The target is a phage-associated protein from Neisseria meningitidis, or possibly one domain of it. Its site is a helical surface, bound here by a nanobody of 117 residues. The structures and the changes in binding are all computed, and no measurement confirms them.

Target sequence: MTTPTPKPENPNRYRARDLSCTEFTQHLNFHLGNAFKYIWRYKEKGGREDLEKALWHLRRQRDDAPKFKKLKNKLYFKLSEKLDACGFDTDTKQLLAAILYAATE

Starting nanobody: EVQLVESGGGLVQTGGSLRLSCTASGSTFGFLRMGWYRQVPGTQYELVAGIDFLGDTNYEDSVKGRFTISRDNAKNTLYLQMNSLKPEDTGMYYCAGRLPSRRSDSWGQGTQVTVSS

Predicted structure:
């Protein structure tokens, strides 16, 4: 059990972003999930290096063409709505949305 | 929104070479779907070469084997190497690009290429 924050004017909302990321990545395969994670966090963690890691995973996804469970359209819509609510800048949101779409194909 | 600035145009003799550069703003450059377009004034834009974020390229038939599109993500720069230039390659060359989910491209201001015989 985690200790509650002492006084929450901004309770553990910062950490809720990590939990929100797994709400998306749990539905993605290894490469798409990792690419999503690296794009999700890059402005707060590794910057350009994280974006390069995301590109590496996307290239592997294309080249290795792994079998994976495709994201169904209803779930895609739900995740897209959740993504819109996360407060990302436009470019980051568009990259994350592109990964969700790639997962439907 | 990405901002694009082209350079490297100029006057060159038939059979010569030029390398166009397009520098982009922002840290998401590596994810852009990008291309080079050209136009003679009063005509439609013609796609010359394209490259997507996975590195897959496509070329207009008349430039295949002579032009090479490439990109350097570390420098936020797209290139067009133009070899064996012909007078019909003369025109204004534009860099354009977008993130995969965008509806429309951002465009640079263009750089003039003039091939004399």
């Amino acid at each position: 059990m985690t200790t509650p924050t002492p006084k929450p004017e901004n309770p553990n909302r910062y950490r809720a972003r990590d939990l929100s990321c797994t709400e998306f990545t749990q539905h993605l395969n290894f490469h798409l999930g990792n690419a999503f994670k690296y794009i999700w966090r890059y402005k707060e963690k590794g910057g350009r290096e994280d974006l390069e890691k995301a590109l590496w995973h996307l290239r592997r996804q294309r080249d290795d063409a792994p079998k994976f469970k495709k994201l169904k359209n209803k779930l895609y819509f739900k995740l897209s709505e959740k993504l819109d609510a996360c407060g990302f800048d436009t470019d980051t949101k568009q990259l994350l949305a592109a990964i969700l779409y790639a997962a439907t194909e | 929104e990405v901002q694009l600035v082209e350079s490297g145009g100029g006057l060159v003799q038939t059979g010569g070479s030029l390398r166009l550069s397009c520098t982009a703003s922002g840290s998401t450059f590596g994810f852009l779907r990008m291309g080079w377009y050209r136009q003679v004034p009063g005509t439609q834009y013609e796609l010359v070469a394209g490259i997507d974020f996975l590195g897959d390229t496509n070329y207009e038939d008349s430039v295949k084997g002579r032009f090479t599109i490439s990109r350097d993500n570390a420098k936020n720069t797209l290139y067009l190497q133009m070899n064996s230039l012909k007078p019909e390659d003369t025109g204004m060359y534009y860099c354009a690009g977008r993130l995969p989910s965008r509806r429309s491209d951002s465009w640079g201001q263009g750089t003039q290429v003039t091939v004399s015989s």

Numbering runs sequentially along each chain, without an antibody scheme. The site has a hydrophobic middle, bordered by charged and polar residues. At the start, the nanobody's F31 in CDR1 lies among target I39, L51, L55, L58 and L95. CDR2 reaches target L58, R59 and R62, while CDR3 meets D91, Q94 and A98. Framework residues N73 and N76 hydrogen-bond to target R48.

The first round combines G30F in CDR1 with L99N and P100L in CDR3, and computed binding goes down. The old leucine rested against target D91 and the proline against A98, while the glycine only grazed L55. The variant cannot be placed reliably, so no one mutation can be blamed.

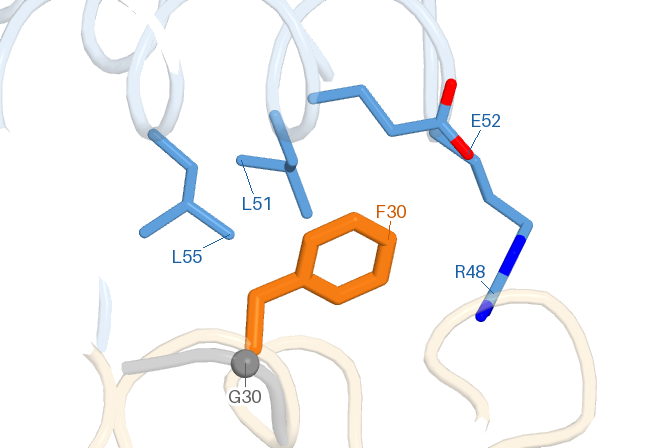
G30F near target R48, L51, E52 and L55, with the old side chain gray, the new one orange and target residues blue. Throughout, dashed lines are the polar contacts of just the one model drawn; some don't hold up in repeat predictions, and the text doesn't count them.

Next, G30K with F31S is expected to hurt. Again the binding mode is uncertain. Serine is too small and polar to replace a ring in a hydrophobic hollow, a plausible cause, though the lysine may contribute.

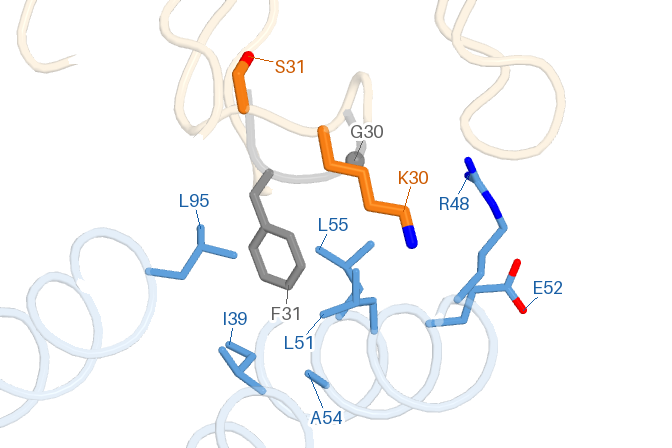
F31S and G30K, laid onto the earlier design's pose, with target I39, R48, L51, E52, A54, L55 and L95.

G26S in CDR1 leaves predicted binding about the same. The glycine brushed target R48 and the serine brushes D91. Although the binder's F53 gains contact with target L55, the starting sequence remains the working design.

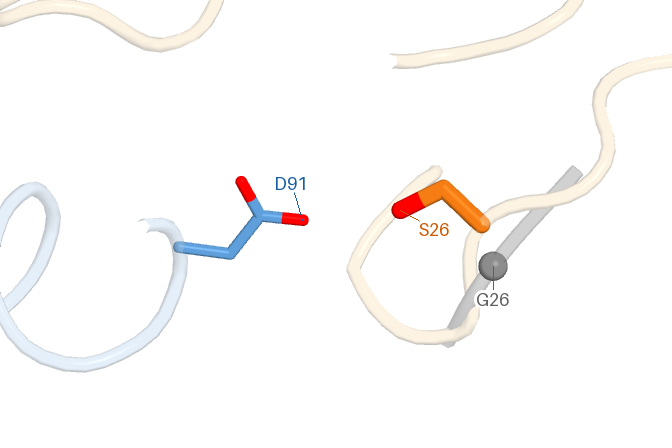
G26S beside target D91.

Three CDR1 mutations together, T28I, G30Y and R33N, give a better predicted binder, which becomes the working design. The tyrosine lies along target R48, L51, E52 and L55 and hydrogen-bonds to R48, covering surface that glycine left open. Binder residue 28 moves from target L95 to D91, and residue 33 makes no lasting contact in either form. The pose shifts: the binder's D52 gains a salt bridge to target R62, while L54 and the framework asparagines lose their hydrogen bonds. The credit belongs to the set.

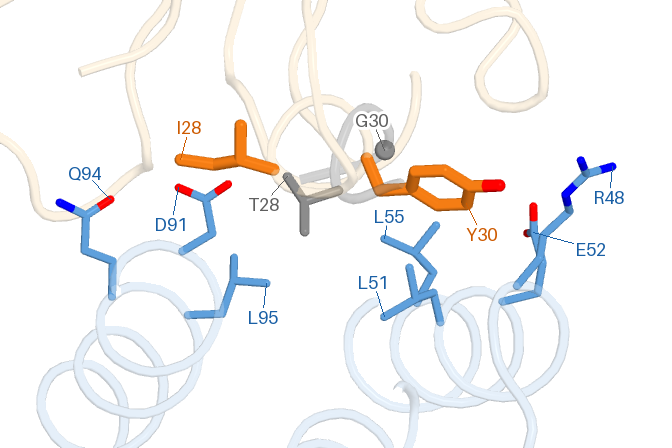
G30Y and T28I with target R48, L51, E52, L55, D91, Q94 and L95.

With F31L, L54I in CDR2 and R102P in CDR3, the modelled interface deteriorates sharply. No dependable pose emerges. Leucine may underfill the hollow, but the variant also alters the side chain that lay against target L58, R59 and R62 and puts a backbone-constraining proline into CDR3.

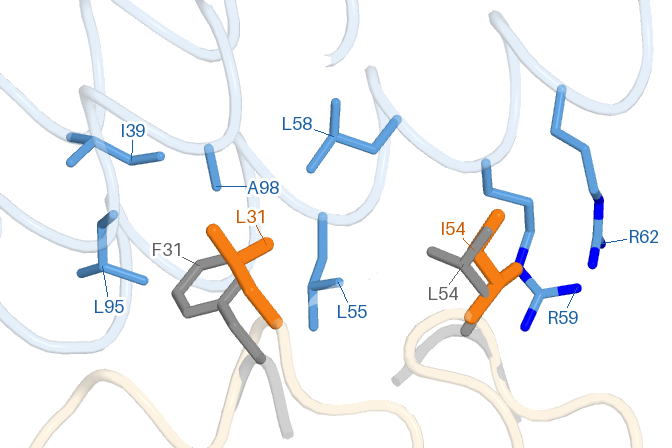
F31L and L54I with target I39, L55, L58, R59, R62, L95 and A98.

F31Y, L99F and S101T together are expected to reduce affinity greatly. The binder's L99 had rested on target Q94, and S101 skimmed A98 and Y101. Tyrosine could bury a hydroxyl among the hydrocarbon side chains that surrounded F31, but with three mutations and no trustworthy pose, that is conjecture.

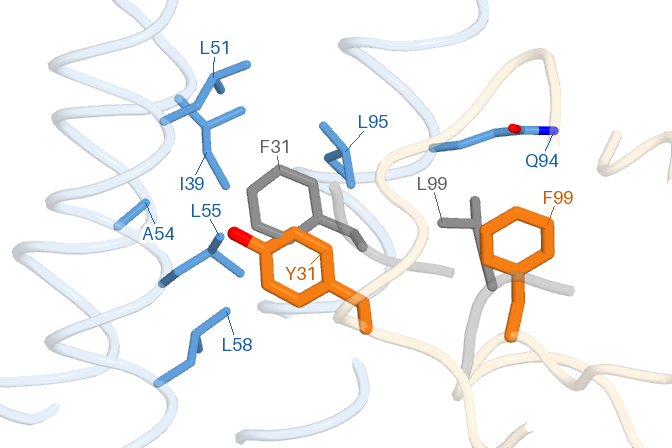
F31Y and L99F with target I39, L51, A54, L55, L58, Q94 and L95.

Y30L alone raises computed binding and is carried forward. Leucine keeps contact with target R48 and L51 but gives up E52, L55 and the tyrosine's hydrogen bond. Meanwhile the binder's S27, N76 and N73 backbone all gain hydrogen bonds to target R48. In this setting, the smaller side chain may let the arginine settle against those partners.

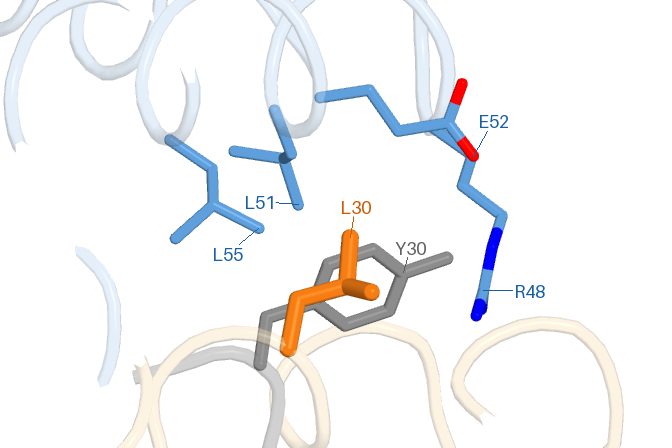
Y30L with target R48, L51, E52 and L55.

L99K makes a poorer predicted binder. Lysine forms a salt bridge with target D91, but leucine lay against D91, Q94 and L95. The binder's S101 and R102 also lose their hold on target Q94. An exposed ion pair apparently does not repay the lost packing.

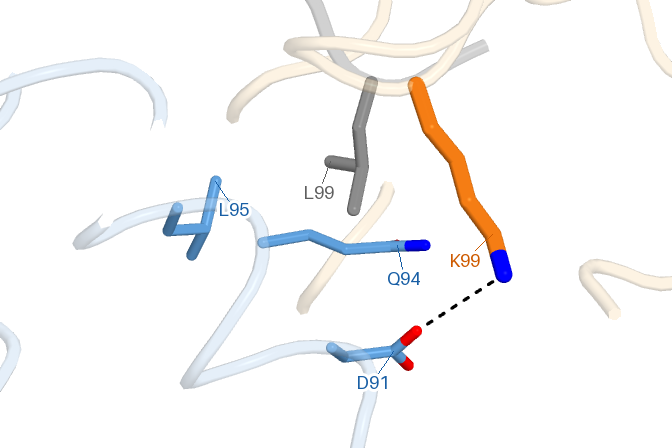
L99K with target D91, Q94 and L95.

The isomeric swap L30I is expected to reduce affinity. Isoleucine touches target L51 and E52 instead of R48 and L51, and the binder's S27 loses its bond to R48. Branching nearer the backbone seems to suit this spot less well.

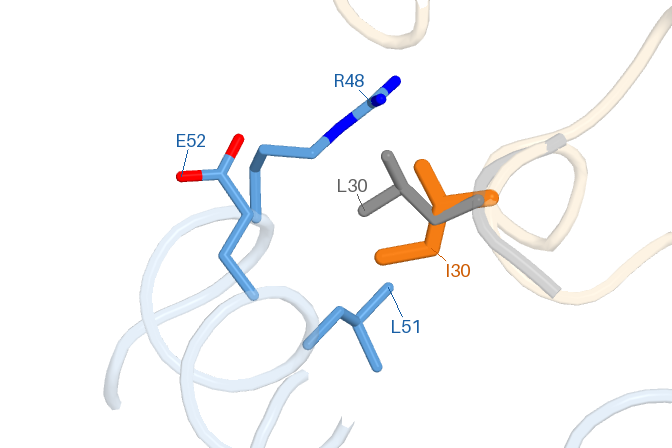
L30I with target R48, L51 and E52.

When L30Y is paired with S101I, computed binding falls. Tyrosine again reaches target E52 and L55, but the binder's S27 switches its bond from target R48 to Y42. Isoleucine touches target A98 and Y101, without the serine's hydrogen bond to the Q94 backbone. Either loss could matter.

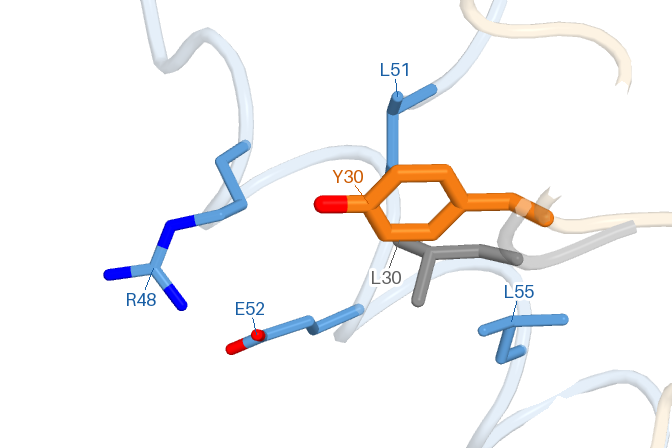
L30Y with target R48, L51, E52 and L55.

M34K in CDR1 with L99P yields a far poorer predicted binder. Proline keeps only a glancing contact with target Q94, and the binder's S27 and S101 lose their hydrogen bonds. Residue 34 has no steady contact with the target, but it usually points into the nanobody core, where lysine could disturb the fold.

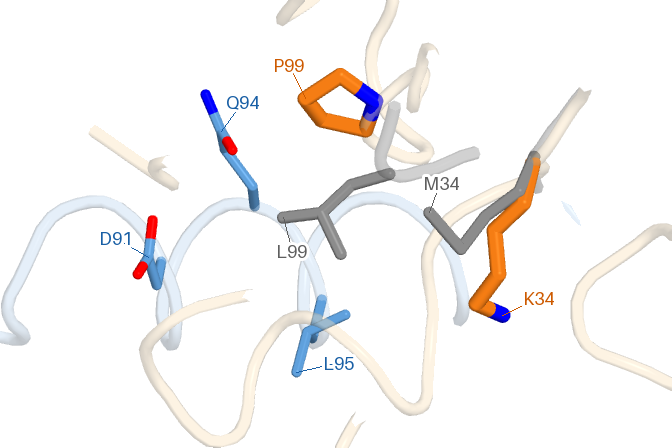
L99P and M34K with target D91, Q94 and L95.

In CDR2, F53L is expected to hurt. Phenylalanine spans target L55 and L58, whereas leucine reaches only L55. The ring's breadth probably matters, since both side chains are hydrophobic.

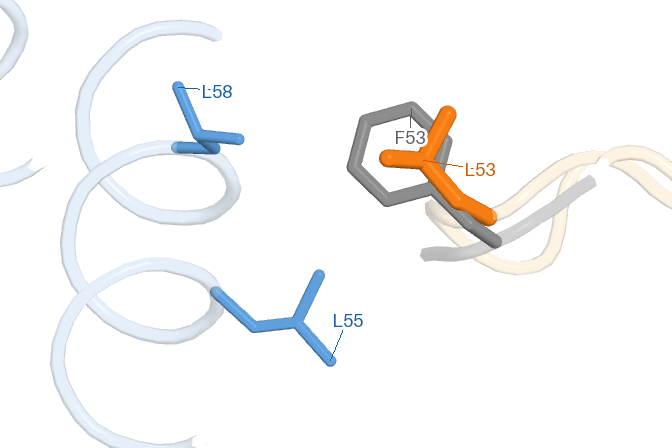
F53L with target L55 and L58.

The modelled interface deteriorates with G26Y. Tyrosine lies against target R48 and L51 and hydrogen-bonds to the arginine. However, the binder's S27 and N76 lose their own bonds to it, and L54 leaves target L58. The new ring seems to displace existing interactions.

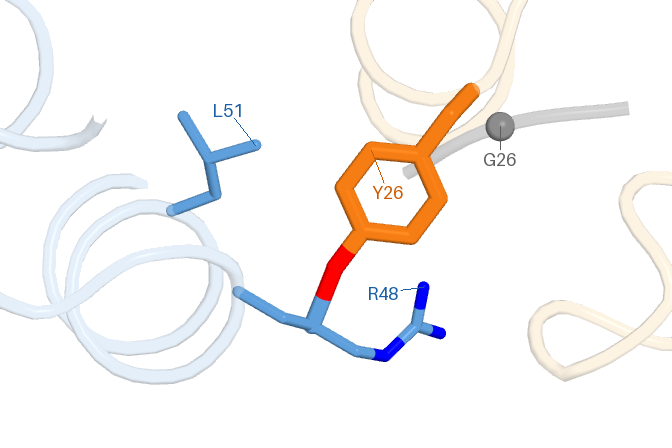
G26Y with target R48 and L51.

Combining L30Y with L54F sends computed binding steeply down. Phenylalanine retains the leucine's contacts with target L58, R59 and R62 and adds a backbone hydrogen bond to R59, while tyrosine adds E52. The losses lie elsewhere, as the binder's S27 releases target R48 and its S101 and R102 release Q94. The extra bulk may change how the nanobody sits.

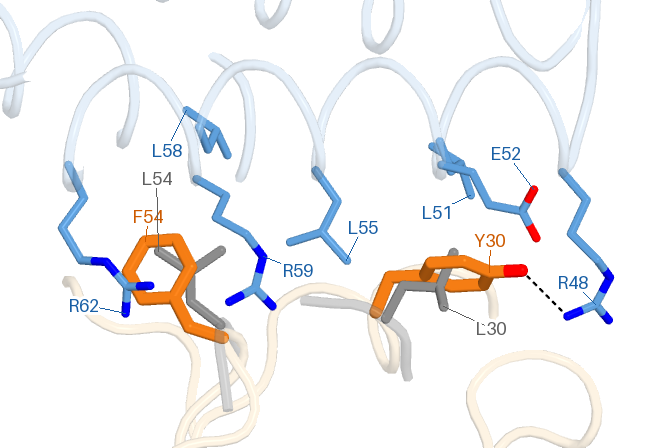
L54F and L30Y with target R48, L51, E52, L55, L58, R59 and R62.

The reversion L30G is expected to hurt badly. Glycine abandons target R48 and L51 and merely skims L55. The binder's S27 turns from target R48 to D91, and N76 loses its bond to R48. This single mutation is good evidence that position 30 needs a side chain.

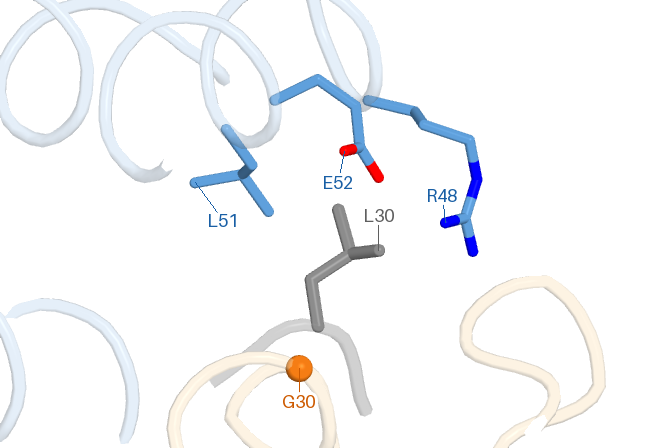
L30G with target R48, L51 and E52.

S27T in CDR1 with L54V lowers predicted affinity. Threonine rests on target L51 instead of bonding to R48, which also loses the binder's N76. The shorter valine keeps target R59 and R62 but misses L58. The two effects cannot be separated.

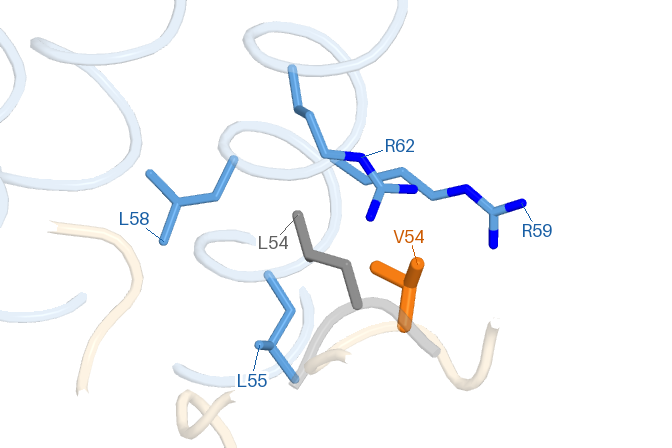
L54V with target L55, L58, R59 and R62.

G26S returns alongside P100F, and the modelled interface improves, making this the working design. Proline hardly reached target A98, whereas phenylalanine lies against L58, A98 and I99, extending the hydrophobic contact. The serine now hydrogen-bonds to target D91. These gains appear to outweigh losses at the binder's L54, L99 and S101. Since G26S alone was neutral, the ring is the likelier cause, but that test used a different background.

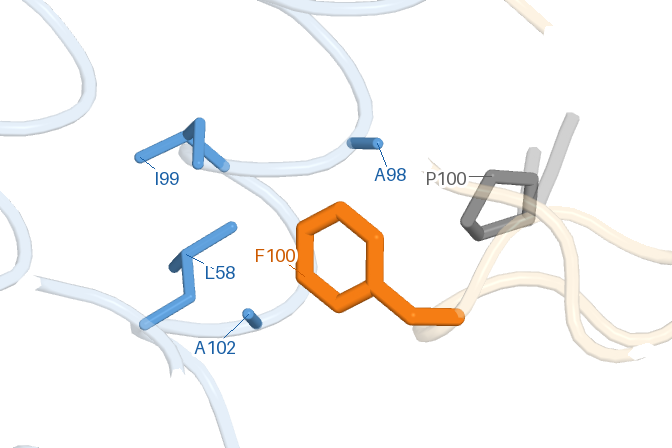
P100F with target L58, A98, I99 and A102.

L30Y with D105S in CDR3 is expected to enhance affinity, and both are kept. Tyrosine adds target E52 and a hydrogen bond to R48. The binder's R102 gains contact with target Y101, while N73 loses its bond to R48. Residue 105 has no stable contact before or after, so contacts do not explain its role. Leucine beat tyrosine earlier, so either the preference depends on the surrounding sequence or D105S helps indirectly.

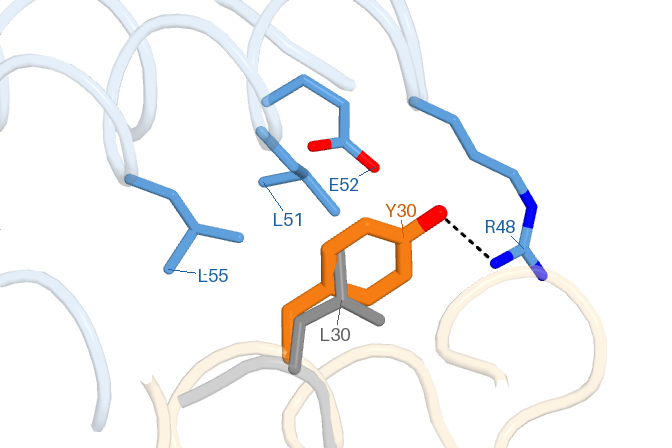
L30Y with target R48, L51, E52 and L55.

This design is the best of the run, a far better predicted binder than the start, with a confidently modelled interface. It carries G26S, T28I, G30Y, R33N, P100F and D105S.

Final nanobody: EVQLVESGGGLVQTGGSLRLSCTASSSIFYFLNMGWYRQVPGTQYELVAGIDFLGDTNYEDSVKGRFTISRDNAKNTLYLQMNSLKPEDTGMYYCAGRLFSRRSSSWGQGTQVTVSS

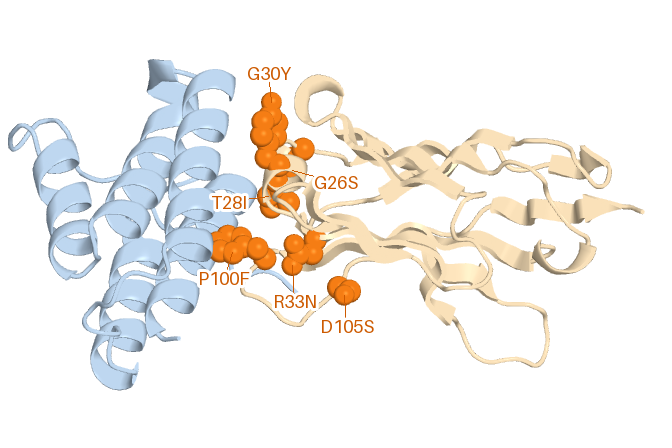
The whole final complex, with the target pale blue, the binder pale orange and side chains that differ from the start as orange spheres.

For this target, the predictions favor broad hydrophobic coverage with polar partners around the edge. The binder's F31 sits at the center, among target I39, L51, A54, L55, L58 and L95. Every variant replacing it fared worse, though it was never changed alone. Phenylalanine also suits binder position 53, across target L55 and L58, and probably position 100, against L58, A98, I99 and A102. Binder position 30 wants leucine or tyrosine, depending on context, to cover target R48 and L51, and leucine remains the best-supported choice at binder positions 54 and 99.

At the rim, the favored design pairs the binder's D52 and D56 with target R62 and uses small hydrogen-bonding serines at 26 and 101. The predictions argue against glycine or isoleucine at binder position 30, a smaller side chain at 53, tyrosine at 26, and lysine at 99. A new hydrogen bond or salt bridge is a poor trade when it costs the packing and bonds already around it.